User: Which surface of the Sphingomonas toxin ParE1/3/4 does this nanobody cover?

Target: MTRSIWSASALADLGDIDRYFQDRSPDFARRVGASAIDAARLLADSPYLGPAFAGEIRKWSIRGTEYFILYRPVPDGVDIVRVMHSRRDTPHES

Starting nanobody: QVQLVESGGGLVQPGGRLRLSCAASGFTFSDYVVQWYRQSPGTERELVAAILDEDDGTDYGDSVKGRFTISRDNAKTTVYLEMNSLKPEDTATYYCSARGNGDRYWGRGTQVTVSS

The predicted pose of the binder on its target:
């Protein structure tokens, strides 16, 4: 049985997206969250499907949005590390 | 109407080879990840292979790595599974699945039997 485990940072990222779109497009934020959860389930079965991003971290673009998931394969699934906007997909120098 | 139709299954001797096809219609094929699963009676479905795009993004179950190759032809809306060095434990119903845009579709499956 495969699993996806969401880091505190990834959950906070979803919360930030929700707050940002609350007064603009709350339905869009909901779709991003739902798509991210669906992607996590896919990746739990196929952890190496997304391209390598940095070190053990892999990237998965959320179709129909400018957002992507950073995740790490683990023996029985994946750890979801971040949900980020693609204009900021360069690894941080800080 | 969404359809996934598997073909190419059959009876083959150990050490033999087969090529499965999954013909897709009714959706934008290039937007979907395609996976092959298999299931023997009394077991859960297990991932065999997955493919994101024609030239990139593949993954394989541990028991088939090095023996099976997944590929796709977006122009023909078809995914292939090349199965080499077949073993009796590869005997199963093989299912094609397409996943994307919050949707998941399944084919009806094709039987592969590896026996002398």
């Amino acid at each position: 049985m495969t699993r996806s485990i969401w880091s505190a940072s990834a959950l906070a990222d979803l919360g930030d997206i929700d707050r940002y779109f609350q007064d603009r497009s709350p339905d869009f934020a909901r779709r991003v969250g739902a798509s991210a959860i669906d992607a996590a389930r896919l990746l739990a079965d196929s952890p190496y499907l997304g391209p390598a991003f940095a070190g053990e971290i892999r990237k998965w673009s959320i179709r129909g949005t400018e957002y992507f998931i950073l995740y790490r394969p683990v023996p029985d699934g994946v750890d979801i590390v971040r949900v980020m906007h693609s204009r900021r997909d360069t690894p941080h120098e800080s | 109407q969404v359809q996934l139709v598997e073909s190419g299954g059959g009876l083959v001797q150990p050490g033999g080879r087969l090529r499965l096809s999954c013909a897709a219609s009714g959706f934008t094929f290039s937007d979907y990840v395609v996976q092959w699963y298999r299931q023997s009676p009394g077991t859960e479905r297990e991932l065999v292979a997955a493919i994101l795009d024609e030239d990139d993004g593949t993954d394989y179950g541990d028991s088939v790595k090095g023996r099976f190759t997944i590929s796709r032809d977006n122009a023909k809306t078809t995914v292939y599974l090349e199965m080499n060095s077949l073993k009796p434990e590869d005997t199963a119903t093989y299912y094609c699945s397409a996943r994307g845009n919050g949707d998941r579709y399944w084919g009806r499956g094709t039987q592969v039997t590896v026996s002398s």

Reply: It covers a helix bearing target D38, L42 and D45, the following loop with S46, Y48 and L49, and nearby W60 and R63. Binder V33 and L52 rest on the hydrophobic part, while Q35 and Y37 hydrogen-bond to target S46 and D45. Numbering runs sequentially along each chain, without an antibody scheme. All structures and binding effects here are computed, not measured.

User: What does D31P/L52T do? Binder D31 in CDR1 forms a salt bridge with target R63, and L52 in CDR2 lies against L49 and W60.

Reply: It brings a large predicted gain and becomes the parent sequence. P31 still touches R63, and T52 keeps both hydrophobic partners. Binder D53 takes over the salt bridge, while A50 and D59 replace V33 against target L49. The smaller threonine may let CDR2 settle closer, though neither mutation is tested alone.

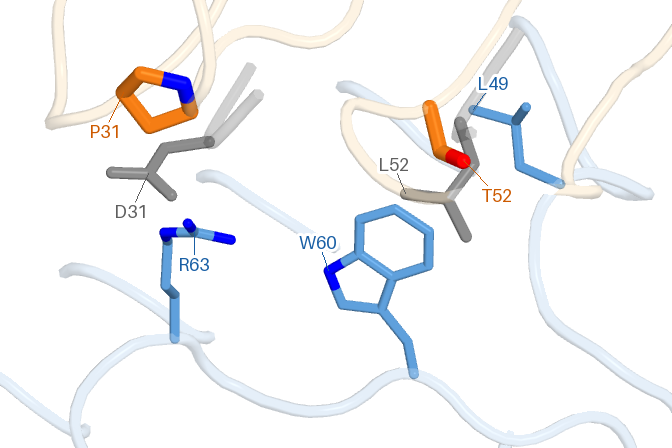
L52T and D31P beside target L49, W60 and R63, with old side chains gray, new ones orange and target residues blue. In every panel, a dashed line is a polar contact in that particular model; the text follows the consensus of the predictions, so the two can differ.

User: And E54T/T58K in CDR2? Binder E54 has no lasting contact, and T58 only grazes target Y48 and L49.

Reply: Predicted binding is essentially unchanged, so the parent stays. T54 remains free and K58 just as peripheral, which probably explains why the charge changes matter little.

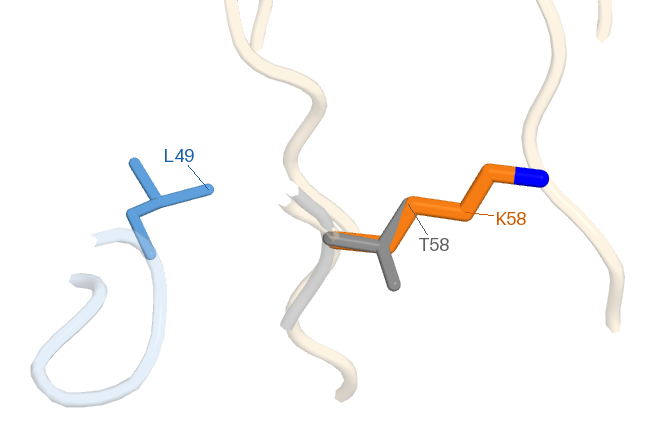
T58K near target L49.

User: What about D59G/G102K? Binder D59 in CDR2 lies on target S46, Y48 and L49 and hydrogen-bonds to the Y48 backbone. G102 in CDR3 brushes D38.

Reply: The predicted loss is large, with no reliable binding arrangement. Glycine cannot supply the side-chain hydrogen bond, a plausible cause, although the lysine may contribute.

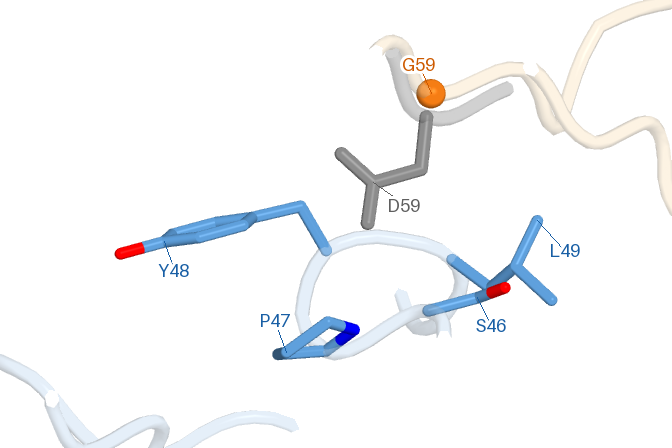
D59G overlaid on the parent's pose, with target S46, P47, Y48 and L49.

User: How does A50F/R99Y fare? Binder A50 in CDR2 touches target L49, while R99 in CDR3 pairs with D38 and leans on L42.

Reply: This design also has a large predicted loss and no trustworthy placement. Phenylalanine may overfill the space beside L49, and tyrosine cannot keep the salt bridge.

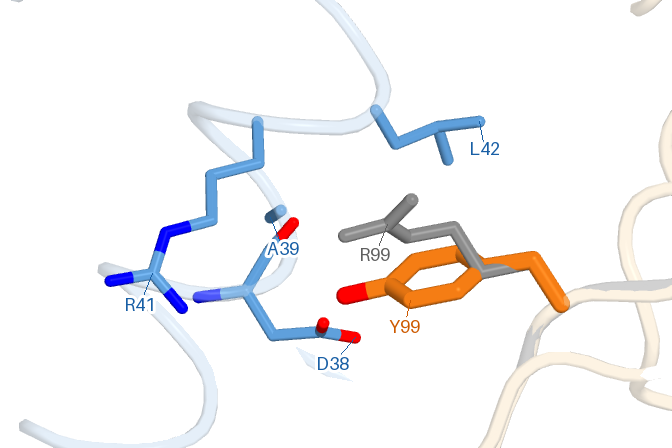
R99Y superposed on the parent complex, near target D38, A39, R41 and L42.

User: Take G57F/D59L. Binder G57 in CDR2 skims target L49, and D59 holds the Y48 backbone.

Reply: A large loss is predicted, and the docking is uncertain. Leucine is close to aspartate in size but cannot accept a hydrogen bond, and a ring at 57 could crowd the target loop.

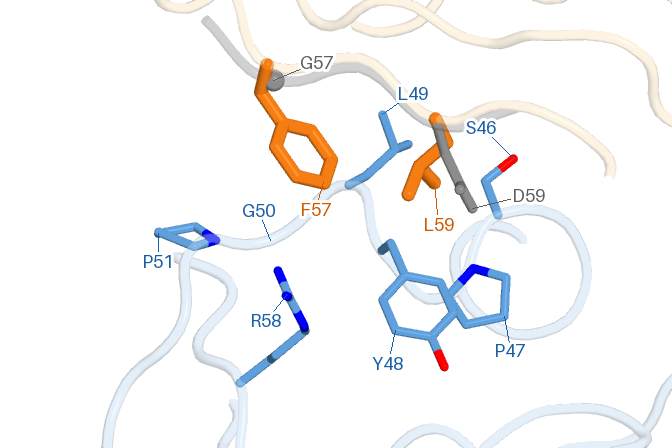
D59L and G57F overlaid on the parent's pose, beside target S46 through P51 and R58.

User: What happens with A50Q/T52F? Both binder residues touch target L49, and T52 also meets W60.

Reply: The outcome is a large predicted loss, without a dependable complex. Both side chains grow, so the likeliest explanation is too little room over this hydrophobic patch.

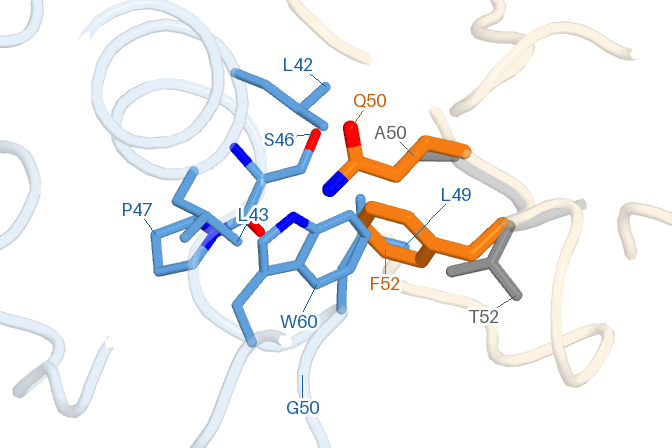
T52F and A50Q placed on the parent's pose, with target residues including L42, L49 and W60.

User: And A50Q/D53L/D59F? In the parent, these binder residues meet target L49, R63 and the S46 loop, respectively.

Reply: Again the predicted loss is large and the placement unresolved. The design removes both a salt bridge and a hydrogen-bond acceptor while adding bulk, so several causes are possible.

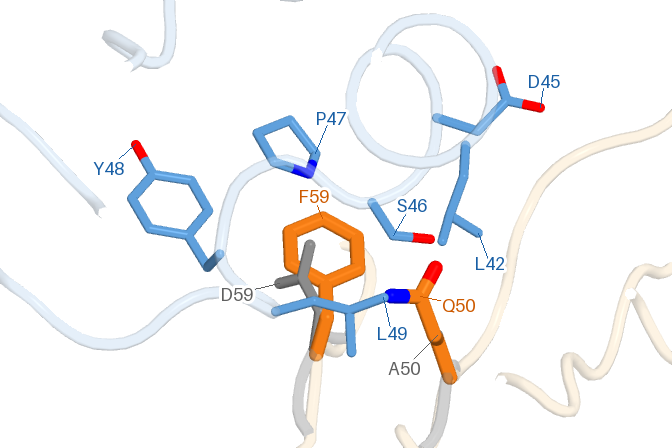
D59F and A50Q superposed on the parent complex, near target L42 and D45 through L49.

User: What does G57W/R104Y do? Binder G57 has only glancing contact with target L49, as does CDR3 R104 with D45.

Reply: It gives a large predicted loss, with no convincing binding mode. Those faint contacts explain little. Tryptophan may not fit at 57, or removing arginine may weaken attraction to the acidic helix.

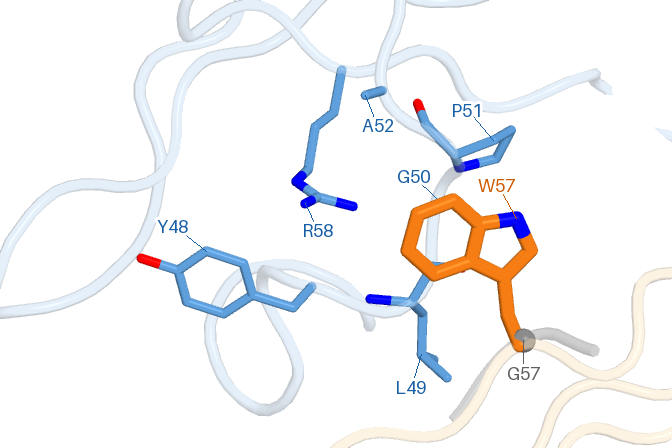
G57W overlaid on the parent's pose, with target Y48 through A52 and R58.

User: How about A50V/D59E? Binder A50 sits against target L49, and D59 bonds to the Y48 backbone.

Reply: Even these conservative mutations produce a large predicted loss and leave the complex uncertain. Glutamate keeps the charge but reaches farther, and valine adds branching, so exact fit seems to matter at one or both sites.

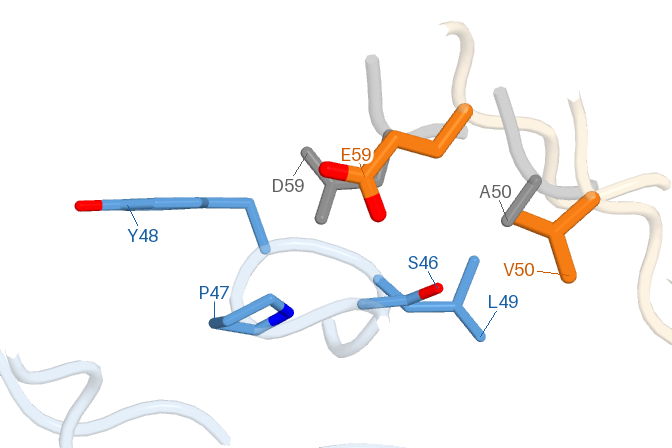
D59E and A50V beside target S46, P47, Y48 and L49.

User: What comes of E54D/R99H/G102T? Binder E54 is free, R99 pairs with target D38 and touches L42, and G102 grazes D38.

Reply: There is a predicted gain, and this design becomes the parent. H99 hydrogen-bonds to D38 and rests on both D38 and L42, T102 reaches target A34, and D54 stays free. Closer packing along the helix may outweigh the lost salt bridge, though the mutations share the credit.

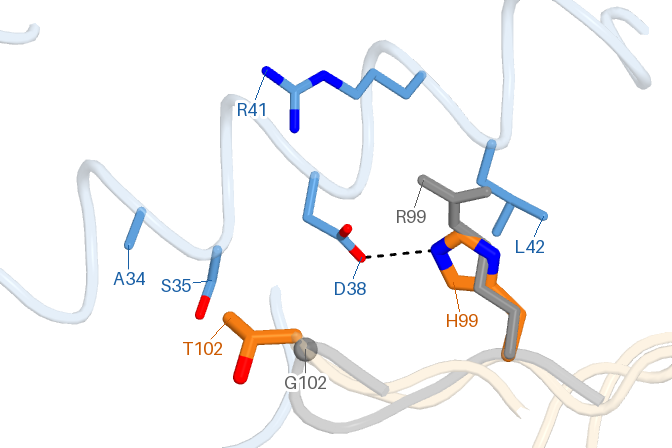
R99H and G102T against target A34, S35, D38, R41 and L42.

User: And P31D/G100Y? Binder P31 touches target R63, while G100 in CDR3 brushes D38.

Reply: The pair yields a predicted gain and is carried forward. Y100 now lies against R63, while the restored D31 makes no lasting contact. T102 adds contact with D38, and H99 loses its hydrogen bond there. An aromatic ring suits arginine's flat, charged group, so tyrosine is the likelier contributor.

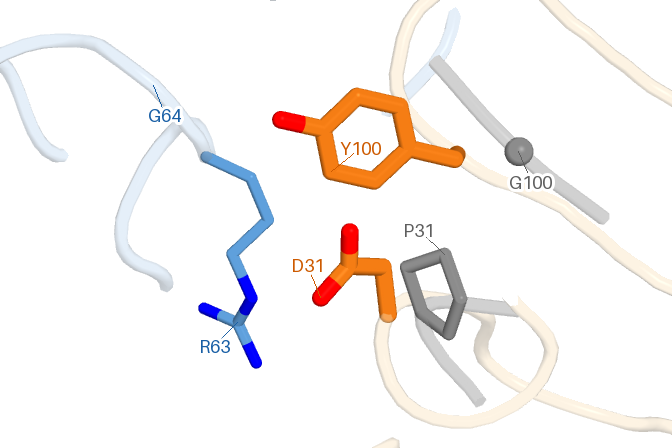
G100Y and P31D near target R63 and G64.

User: What about G57A/Y100R/T102Y? Binder G57 skims target L49, Y100 lies on R63, and T102 meets A34 and D38.

Reply: This design shows a large predicted loss. A57 touches L49, R100 stays against R63, and Y102 contacts D38 with a backbone hydrogen bond. However, the A34 contact goes, and H99 leaves D38. Repulsion between the arginines, or bulk at 102, may outweigh the new contacts.

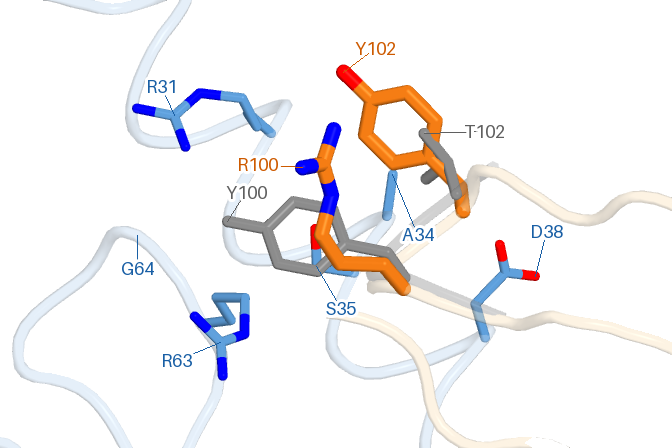
T102Y and Y100R with target R31, A34, S35, D38, R63 and G64.

User: How does D55G/G57N compare? Binder D55 in CDR2 has no persistent partner, and G57 only skims target L49.

Reply: It makes a predicted gain and becomes the parent. G55 stays free, N57 lightly brushes L49 and P51, and T102 loses contact with D38. The contacts do not explain the gain; a more comfortable CDR2 turn is one possibility.

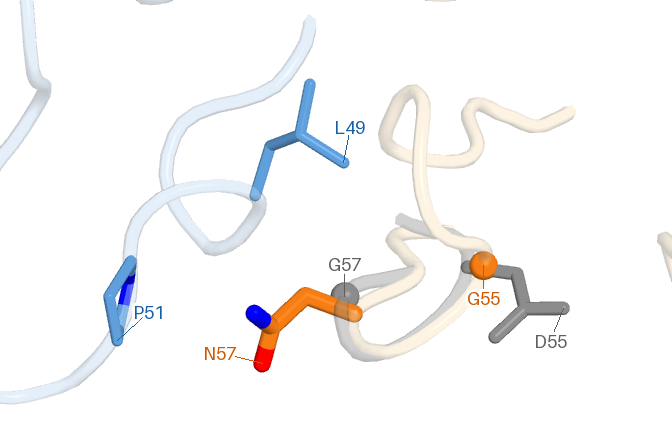
G57N and D55G near target L49 and P51.

User: Consider A50W/D59H. Binder A50 touches target L49, and D59 grips the S46 loop.

Reply: The prediction is a large loss, with no settled placement. Tryptophan probably needs more room than is available, and histidine may not reproduce aspartate's bonding geometry.

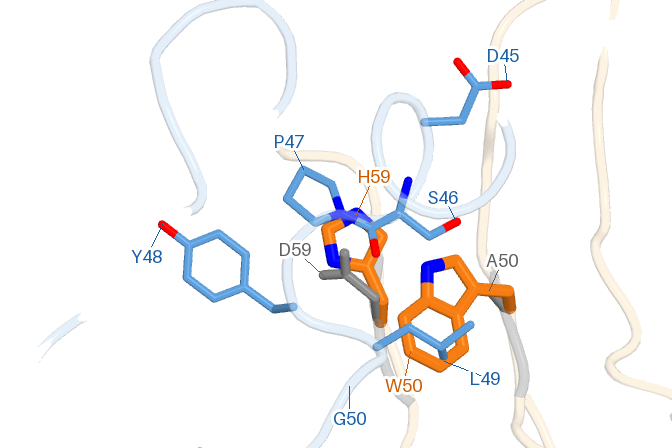
D59H and A50W overlaid on the parent's pose, beside target D45 through G50.

User: What does H99F/T102G do? Binder H99 rests on target L42, and T102 on A34.

Reply: A large predicted loss follows. F99 touches D38 and L42, and G102 makes a backbone hydrogen bond to D38 but leaves A34. Binder Q35 loses its packing on L42, as do framework Y37 and L47 on D45. A nonpolar ring beside D38 may shift the binder, though the glycine could also matter.

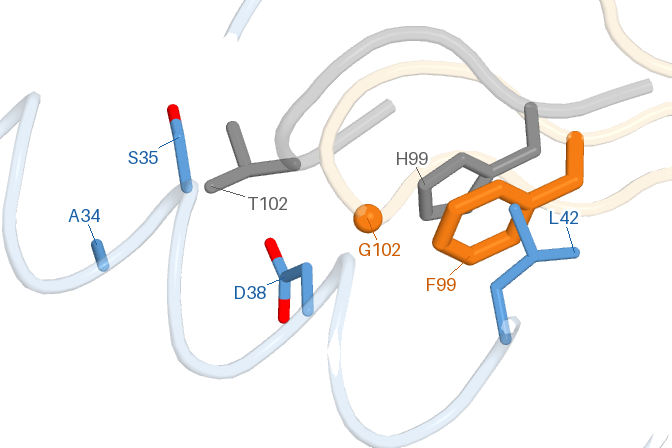
H99F and T102G with target A34, S35, D38 and L42.

User: And D59I/T102S? Binder D59 hydrogen-bonds to the target Y48 backbone, and T102 touches A34.

Reply: The predicted loss is large, and no credible complex emerges. Serine removes only a methyl group, whereas isoleucine removes the hydrogen-bond acceptor, making D59I the stronger suspect.

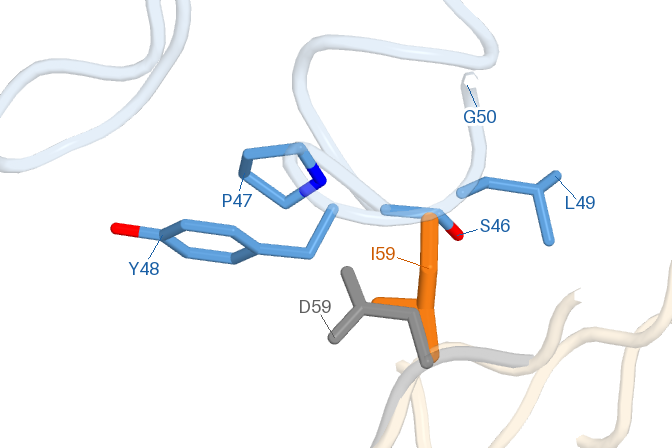
D59I superposed on the parent complex, near target S46 through G50.

User: Which design is best overall, and what does this target want?

Reply: The best carries L52T/E54D/D55G/G57N/R99H/G100Y/G102T, with a large predicted gain over the start and a confidently modelled interface.

Final nanobody: QVQLVESGGGLVQPGGRLRLSCAASGFTFSDYVVQWYRQSPGTERELVAAITDDGDNTDYGDSVKGRFTISRDNAKTTVYLEMNSLKPEDTATYYCSAHYNTDRYWGRGTQVTVSS

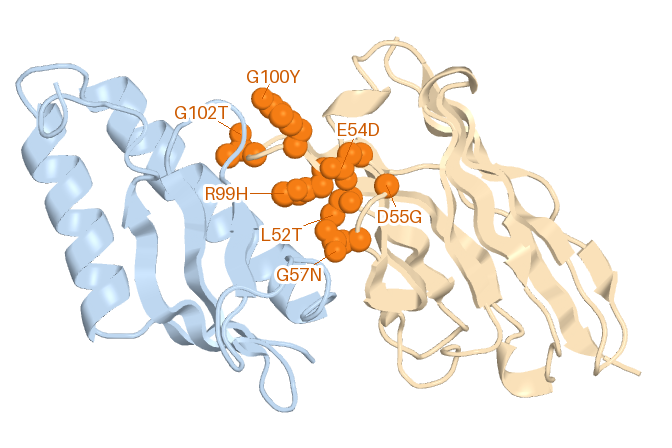
The whole final complex, with the target pale blue, the binder pale orange and side chains that differ from the start as orange spheres.

The predictions favor compact binder residues over target L42, L49 and W60, supplied by V33, A50 and T52. Along the neighboring edge, they favor hydrogen-bonding side chains: binder D59 to the Y48 backbone, Q35 to S46 and Y37 to D45, with framework L47 packing alongside.

Target R63 appears to suit an acid and an aromatic ring, binder D53 and Y100, while N101 bonds to its backbone. On the helix, binder H99 against L42 and T102 against A34 belong to the favored combination. Positions 54, 55 and 58 look more permissive.

The predictions argue against replacing D59, enlarging A50, placing aromatic rings at 52 or 57, using phenylalanine or tyrosine at 99, or setting arginine opposite R63. Each accompanies large predicted losses, but always alongside other mutations, so these cautions are inferences, best supported at 50 and 59.